# A helical minibinder against the UPF0102 protein BWY75_00508

The target is BWY75_00508, a bacterial protein of the UPF0102 family. The sequence used may represent a single domain.

Target: MKETVIAKKRRLSPASTGEDLAALYLEEKGACLLERNFRVGKRCEIDIIAILEEADGKPHRDAKRTRYLTFVEVKTRRYETDPGAIEHTGLQAISRDKRQKIRLGALSYLEKLRKEPLPAHLGKSESLFLPLRFDLVLVDLQLSREAMQEFLKENDTTALKKAARIKHFEAIF

The site has two neighbouring parts. A helix running through Gln100 to Arg114 displays Leu104, Leu107 and Leu110 among polar side chains. Beside it, a stretch from Leu128 to Phe134 passes from helix through loop into strand. The binder, 76 residues long, meets this surface with two helices and the loop between them.

Starting binder: MSEFFERVLSVVLNALKARHEEGDESITDDNLDIAFRNVQVALGGSKKQVKEIIKVLEKSDAPVLRRLLKVVKKYQ

All structures and binding effects described here come from computation, and none from experiment. Each mutant is compared with the template, the best design up to that point. Substitutions are always in the binder, and residues numbered 100 or above are always the target's.

## The binder's helices and connecting loop

The first mutant carries V41K and L43Y in helix 2. Val41 rests against target Leu132 and Phe134, while Leu43 only grazes Arg103. Predicted binding is sharply reduced. Lys41 gives up the valine's packing, Tyr43 adds nothing substantial, and binder Arg7 loses its hold on Leu107 and Glu111. A charged side chain probably suits this hydrophobic patch poorly.

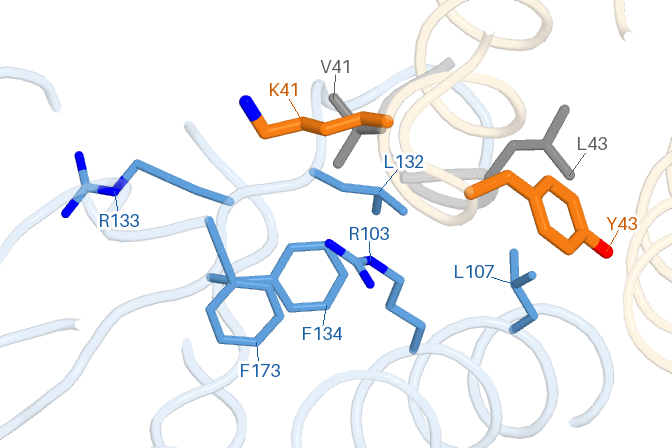
V41K and L43Y near target Arg103, Leu132 and Phe134, with old side chains in gray, new ones in orange and target residues in blue. Only one of the repeated predictions is pictured each time, with dashes for its possible hydrogen bonds; some don't hold up in repeat predictions, and the text doesn't count them.

F4M and N14S alter helix 1, where Phe4 lies across Arg103, Leu104 and Leu107, and Asn14 brushes Arg114. The modelled interaction gets weaker. Met4 no longer reaches Leu107, Ser14 finds no lasting partner, and binder Arg7 and Val41 lose some packing. Reduced coverage of Leu107 may be responsible, although either substitution could contribute.

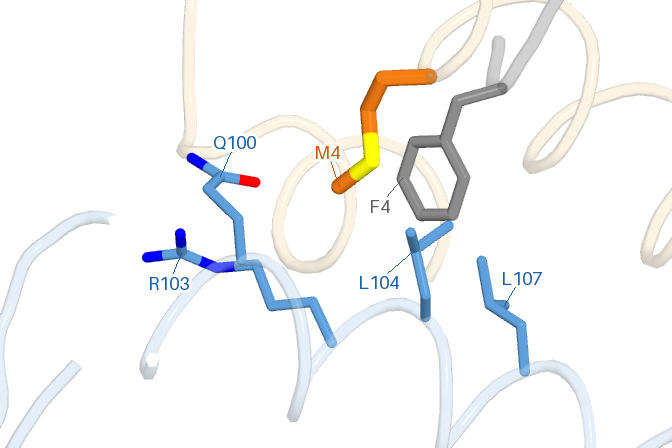
F4M beside target Gln100, Arg103, Leu104 and Leu107.

R7Y, V11Y and A15Y place tyrosines along one face of helix 1. In the template, Arg7 and Val11 both contact Leu107, Arg7 forms a salt bridge with Glu111, Val11 also meets Glu111, and Ala15 touches Leu128. This mutant underperforms badly in silico. Tyr7 lies on Leu104 and Leu107, and Tyr15 reaches Arg114 and Leu128 and hydrogen-bonds to Glu126. However, the salt bridge is gone and Tyr11 makes only glancing contact, so the rings may be too bulky to settle together.

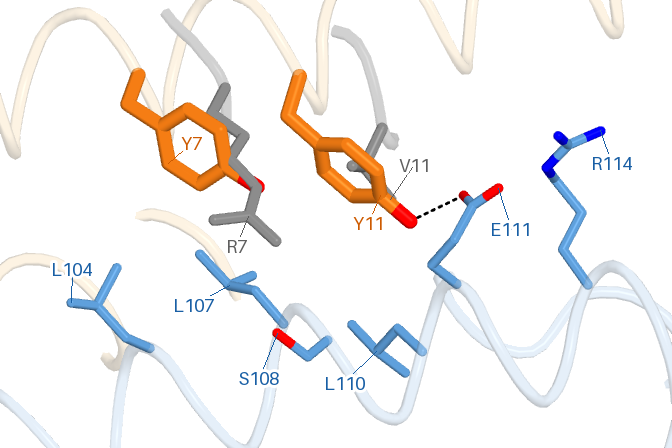
R7Y and V11Y facing target Leu104, Leu107, Leu110, Glu111 and Arg114.

D24Q and A42G change residues that hardly engage the target: Asp24, in the loop, skims Ser125, and Ala42 skims Arg103. The predicted effect is strongly negative, and the binder can no longer be placed with confidence. Such light contacts do not explain this. Glycine may loosen helix 2, or the loop may depend on its aspartate.

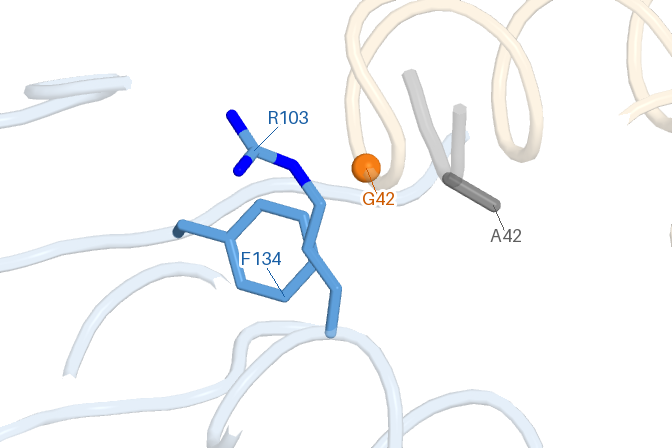
A42G near target Arg103 and Phe134, with the mutant laid onto the template's pose.

## Around target Phe129 and Pro131

Binder Ser26 and Ile34 both touch Phe129, and Ile34 also meets Pro131. With S26L and I34M, predicted binding is reduced. Leu26 adds a contact with Ser125 and Met34 one with Leu130, but binder Ile27 slips off Phe129 and the Arg7 salt bridge disappears. The longer side chains seem to gain their contacts at the expense of existing ones.

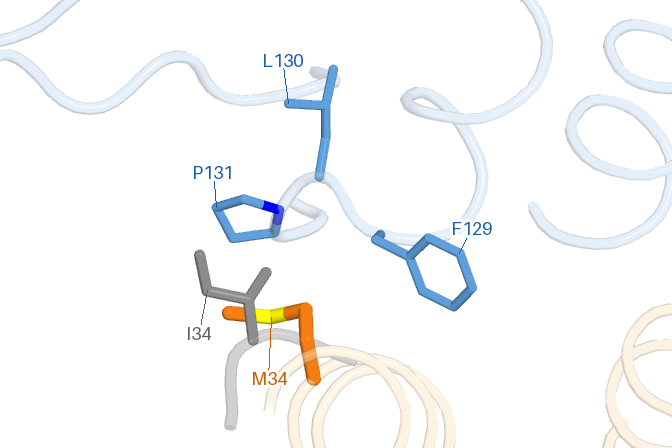
I34M beside target Phe129, Leu130 and Pro131.

R7V and N38Y replace two polar residues. Arg7 pairs with Glu111 and leans on Leu107, while Asn38 hydrogen-bonds to the backbone of Leu130 and Leu132 and nestles against Pro131 and Leu132. The pair is predicted to destabilize the complex severely, and no reliable arrangement emerges. Valine cannot form a salt bridge, and tyrosine lacks the compact amide that can both donate and accept hydrogen bonds along a backbone. Either loss could matter.

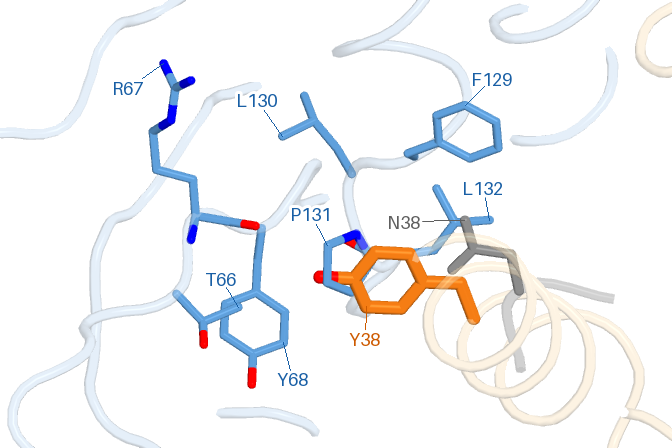
N38Y near target Phe129, Leu130, Pro131 and Leu132, with the mutant superimposed on the template's pose.

The next mutant combines E22A, at a position with no persistent target contact, and I34F, at the isoleucine touching Phe129 and Pro131. The modelled interaction gets much weaker, leaving the binder's position uncertain. A rigid phenyl ring may not fit where isoleucine does, though an effect of E22A on the binder's own fold cannot be excluded.

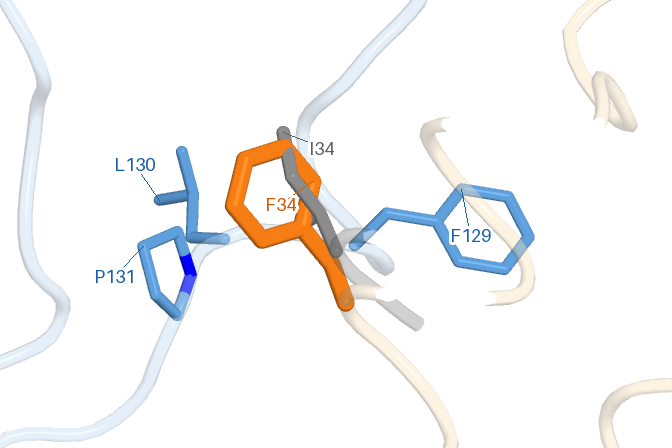
I34F with target Phe129, Leu130 and Pro131.

## Helix 1 along the target helix

F4Y, A15G and N31Q come together. Phe4 covers Arg103, Leu104 and Leu107, Ala15 contacts Leu128, and Asn31 contacts Phe129. The mutant outperforms the template in silico and takes its place. Tyr4 and Gln31 keep their predecessors' partners, Gly15 makes only faint contact with Arg114 and Leu128, and binder Arg19 now lies against Phe129. A small adjustment of helix 1 may be involved, but the contacts single out no cause.

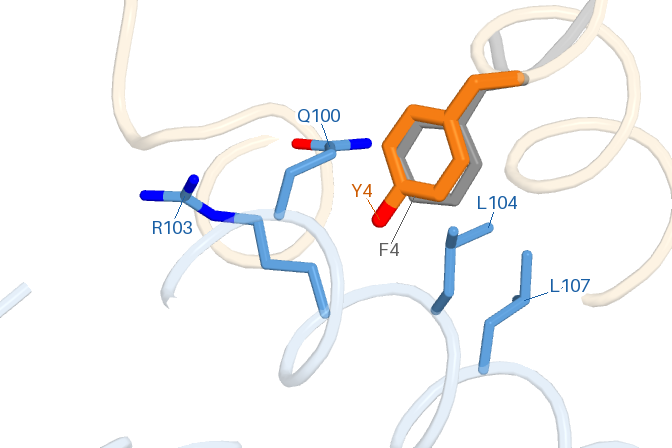
F4Y against target Gln100, Arg103, Leu104 and Leu107.

Y4R and I27M replace the new tyrosine, which spans Arg103, Leu104 and Leu107, and the loop isoleucine on Phe129. Predicted binding is greatly reduced. Met27 still meets Phe129, but Arg4 retains only Leu104. New hydrogen bonds from binder Arg19 and Val41 do not make up for this. Arginine probably covers the leucines poorly, and it brings positive charge close to Arg103.

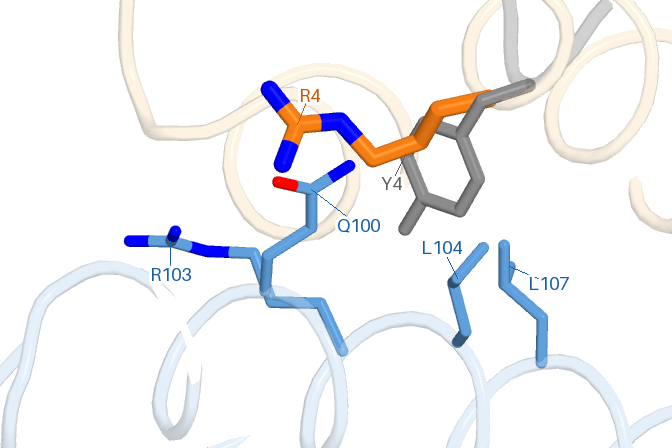
Y4R with target Gln100, Arg103, Leu104 and Leu107.

Y4F and Q31N restore the original residues facing the Arg103 to Leu107 patch and Phe129, leaving Gly15 as the only difference from the start. The predicted effect is negative. Both restored residues keep those contacts, and Phe4 even adds Gln100, so the contacts offer no explanation. The comparison does suggest that Tyr4, Gln31 or both contribute to the template's advantage.

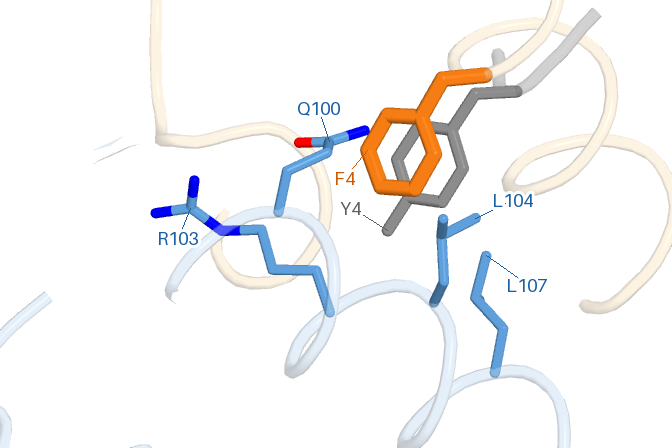
Y4F next to target Gln100, Arg103, Leu104 and Leu107.

V11F and A42L enlarge a residue on each helix. Val11 touches Leu107 and Glu111, while Ala42 has only its marginal contact with Arg103. The substitutions are predicted to stabilize the complex, and this mutant becomes the template. Phe11 spreads over Leu107, Leu110, Glu111 and Arg114, and its backbone hydrogen-bonds to Arg114. Leu42 reaches Leu110 and Leu132, while binder Val8 draws away from Leu107. Burying Leu110 from both helices is a plausible source of the gain. The earlier Tyr11 had two other new tyrosines beside it, so its result need not reflect ring size at this position.

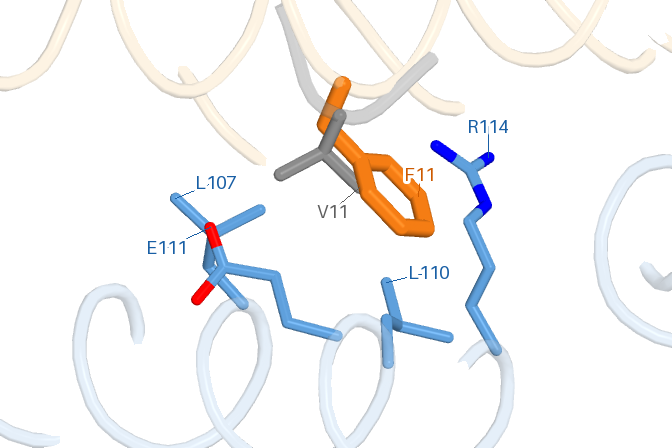
V11F facing target Leu107, Leu110, Glu111 and Arg114.

In this template, Tyr4 contacts Gln100, Arg103, Leu104 and Leu107 and hydrogen-bonds to the Arg103 backbone, while Gly15 sits lightly by Arg114 and Leu128. With Y4M and G15A, predicted binding is essentially unchanged, and the template stays. Met4 loses Gln100 and the hydrogen bond but, unlike the earlier methionine, reaches Leu107. Ala15 regains Leu128 and binder Val8 regains Leu107, so added packing may offset the losses.

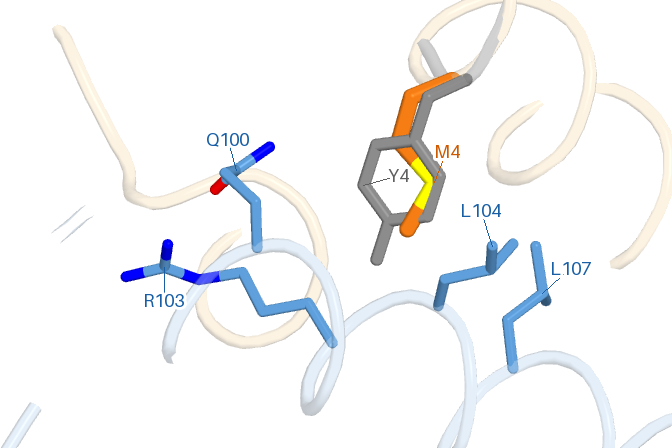
Y4M alongside target Gln100, Arg103, Leu104 and Leu107.

Y4F, V12A and Q31L change the same tyrosine, a valine at the edge of Leu128 and the glutamine on Phe129. The predicted effect is about neutral, and these substitutions are not carried forward. Phe4 holds Arg103, Leu104 and Leu107, Ala12 remains peripheral, and Leu31 keeps Phe129. The tyrosine hydroxyl appears dispensable here, unless the other changes compensate for it.

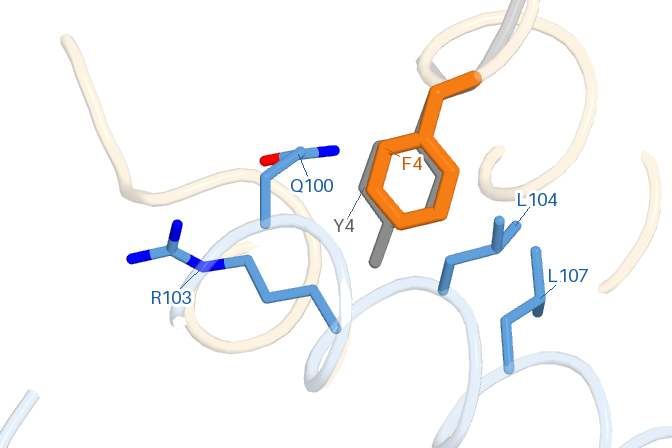
Y4F near target Gln100, Arg103, Leu104 and Leu107.

## The target's backbone and leucine face

G15Y and N38V replace the glycine near Arg114 and Leu128 and the asparagine bonded to the backbone of Leu130 and Leu132. The modelled interaction gets far weaker, with no dependable placement of the binder. Valine's side chain cannot make those hydrogen bonds. Both mutants lacking Asn38 fare this way, which suggests an anchoring role, but Tyr15 has also appeared in a poor performer and may share responsibility.

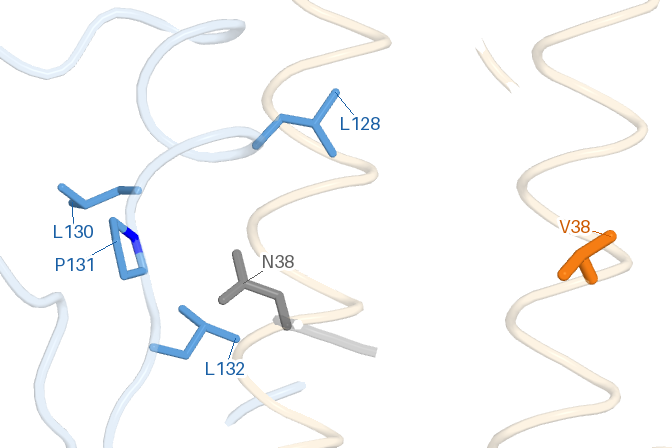
N38V by target Leu128, Leu130, Pro131 and Leu132, with the mutant overlaid on the template's pose.

R7M, V8F and I34M follow. Arg7 now contacts Leu107, hydrogen-bonds to Ser108 and pairs with Glu111. Val8 is at the fringe of Leu107, and Ile34 lies on Phe129 and Pro131. The mutant underperforms in silico. Met34 keeps the isoleucine's partners, but Met7 preserves only Leu107. Phe8 moves onto Arg103, Leu104 and Leu107, while binder Tyr4 loses Arg103 and Leu107. The two rings apparently compete for one surface, and the arginine's polar bonds go unreplaced.

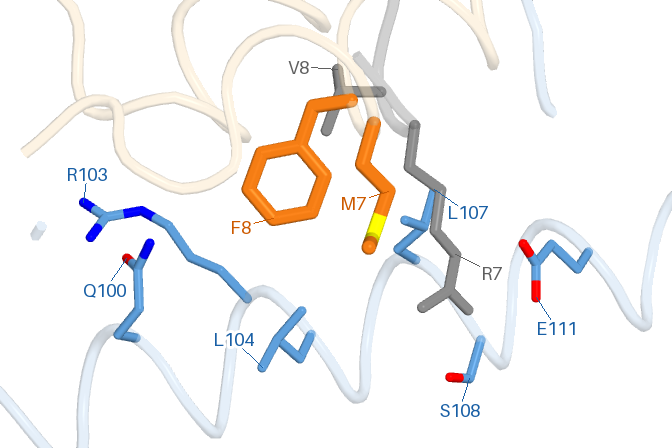
R7M and V8F opposite target Arg103, Leu104, Leu107, Ser108 and Glu111.

Y4H, R7G and L42N act on the tyrosine spanning Gln100 to Leu107, the arginine engaging Leu107, Ser108 and Glu111, and the leucine between Leu110 and Leu132. Predicted binding is heavily reduced. His4 misses Leu107, Gly7 scarcely reaches it, and Asn42 makes only fleeting contacts. Binder Val41 also leaves Leu132. Smaller or more polar residues probably leave the target's leucines exposed, and the salt bridge is lost as well.

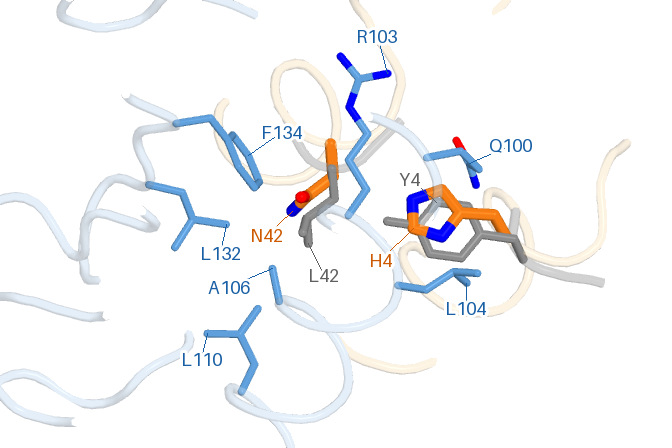
Y4H and L42N with target Arg103, Leu104, Leu110, Leu132 and Phe134.

## What this target asks of a binder

The best design carries F4Y, V11F, A15G, N31Q and A42L. It far outperforms the starting binder in silico, and its interface is modelled with confidence.

Final binder: MSEYFERVLSFVLNGLKARHEEGDESITDDQLDIAFRNVQVLLGGSKKQVKEIIKVLEKSDAPVLRRLLKVVKKYQ

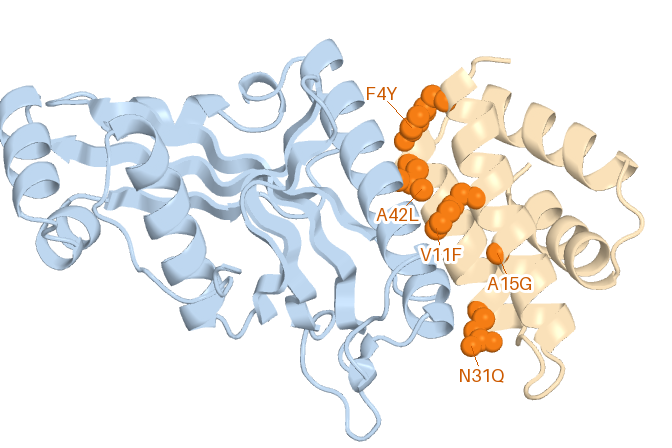
The final complex, with the target in pale blue, the binder in pale orange and side chains that differ from the start as orange spheres.

Because substitutions were made in groups, the preferences at single positions are inferences. Along the target helix, the predictions favor a large, mostly nonpolar residue at binder position 4 that reaches Leu107. Tyrosine serves, as do phenylalanine and methionine in some backgrounds. They also favor Arg7 opposite Glu111, and Phe11 together with Leu42 around Leu110.

In the other part of the site, they favor the amide of Asn38 against the backbone of Leu130 and Leu132, and a compact hydrophobic residue such as Val41 on Leu132 and Phe134. Target Phe129 is best surrounded by a cluster that includes binder Ile27, Ile34 and Gln31, with leucine apparently tolerated at 31 and a small residue at 15 nearby.

The predictions disfavor positive charge at binder positions 4 and 41, glycine or asparagine at 42, replacement of Arg7 or Asn38, and added bulk at 8, 15 or 34. Larger side chains appear most useful where they cover free hydrophobic surface without displacing their neighbours.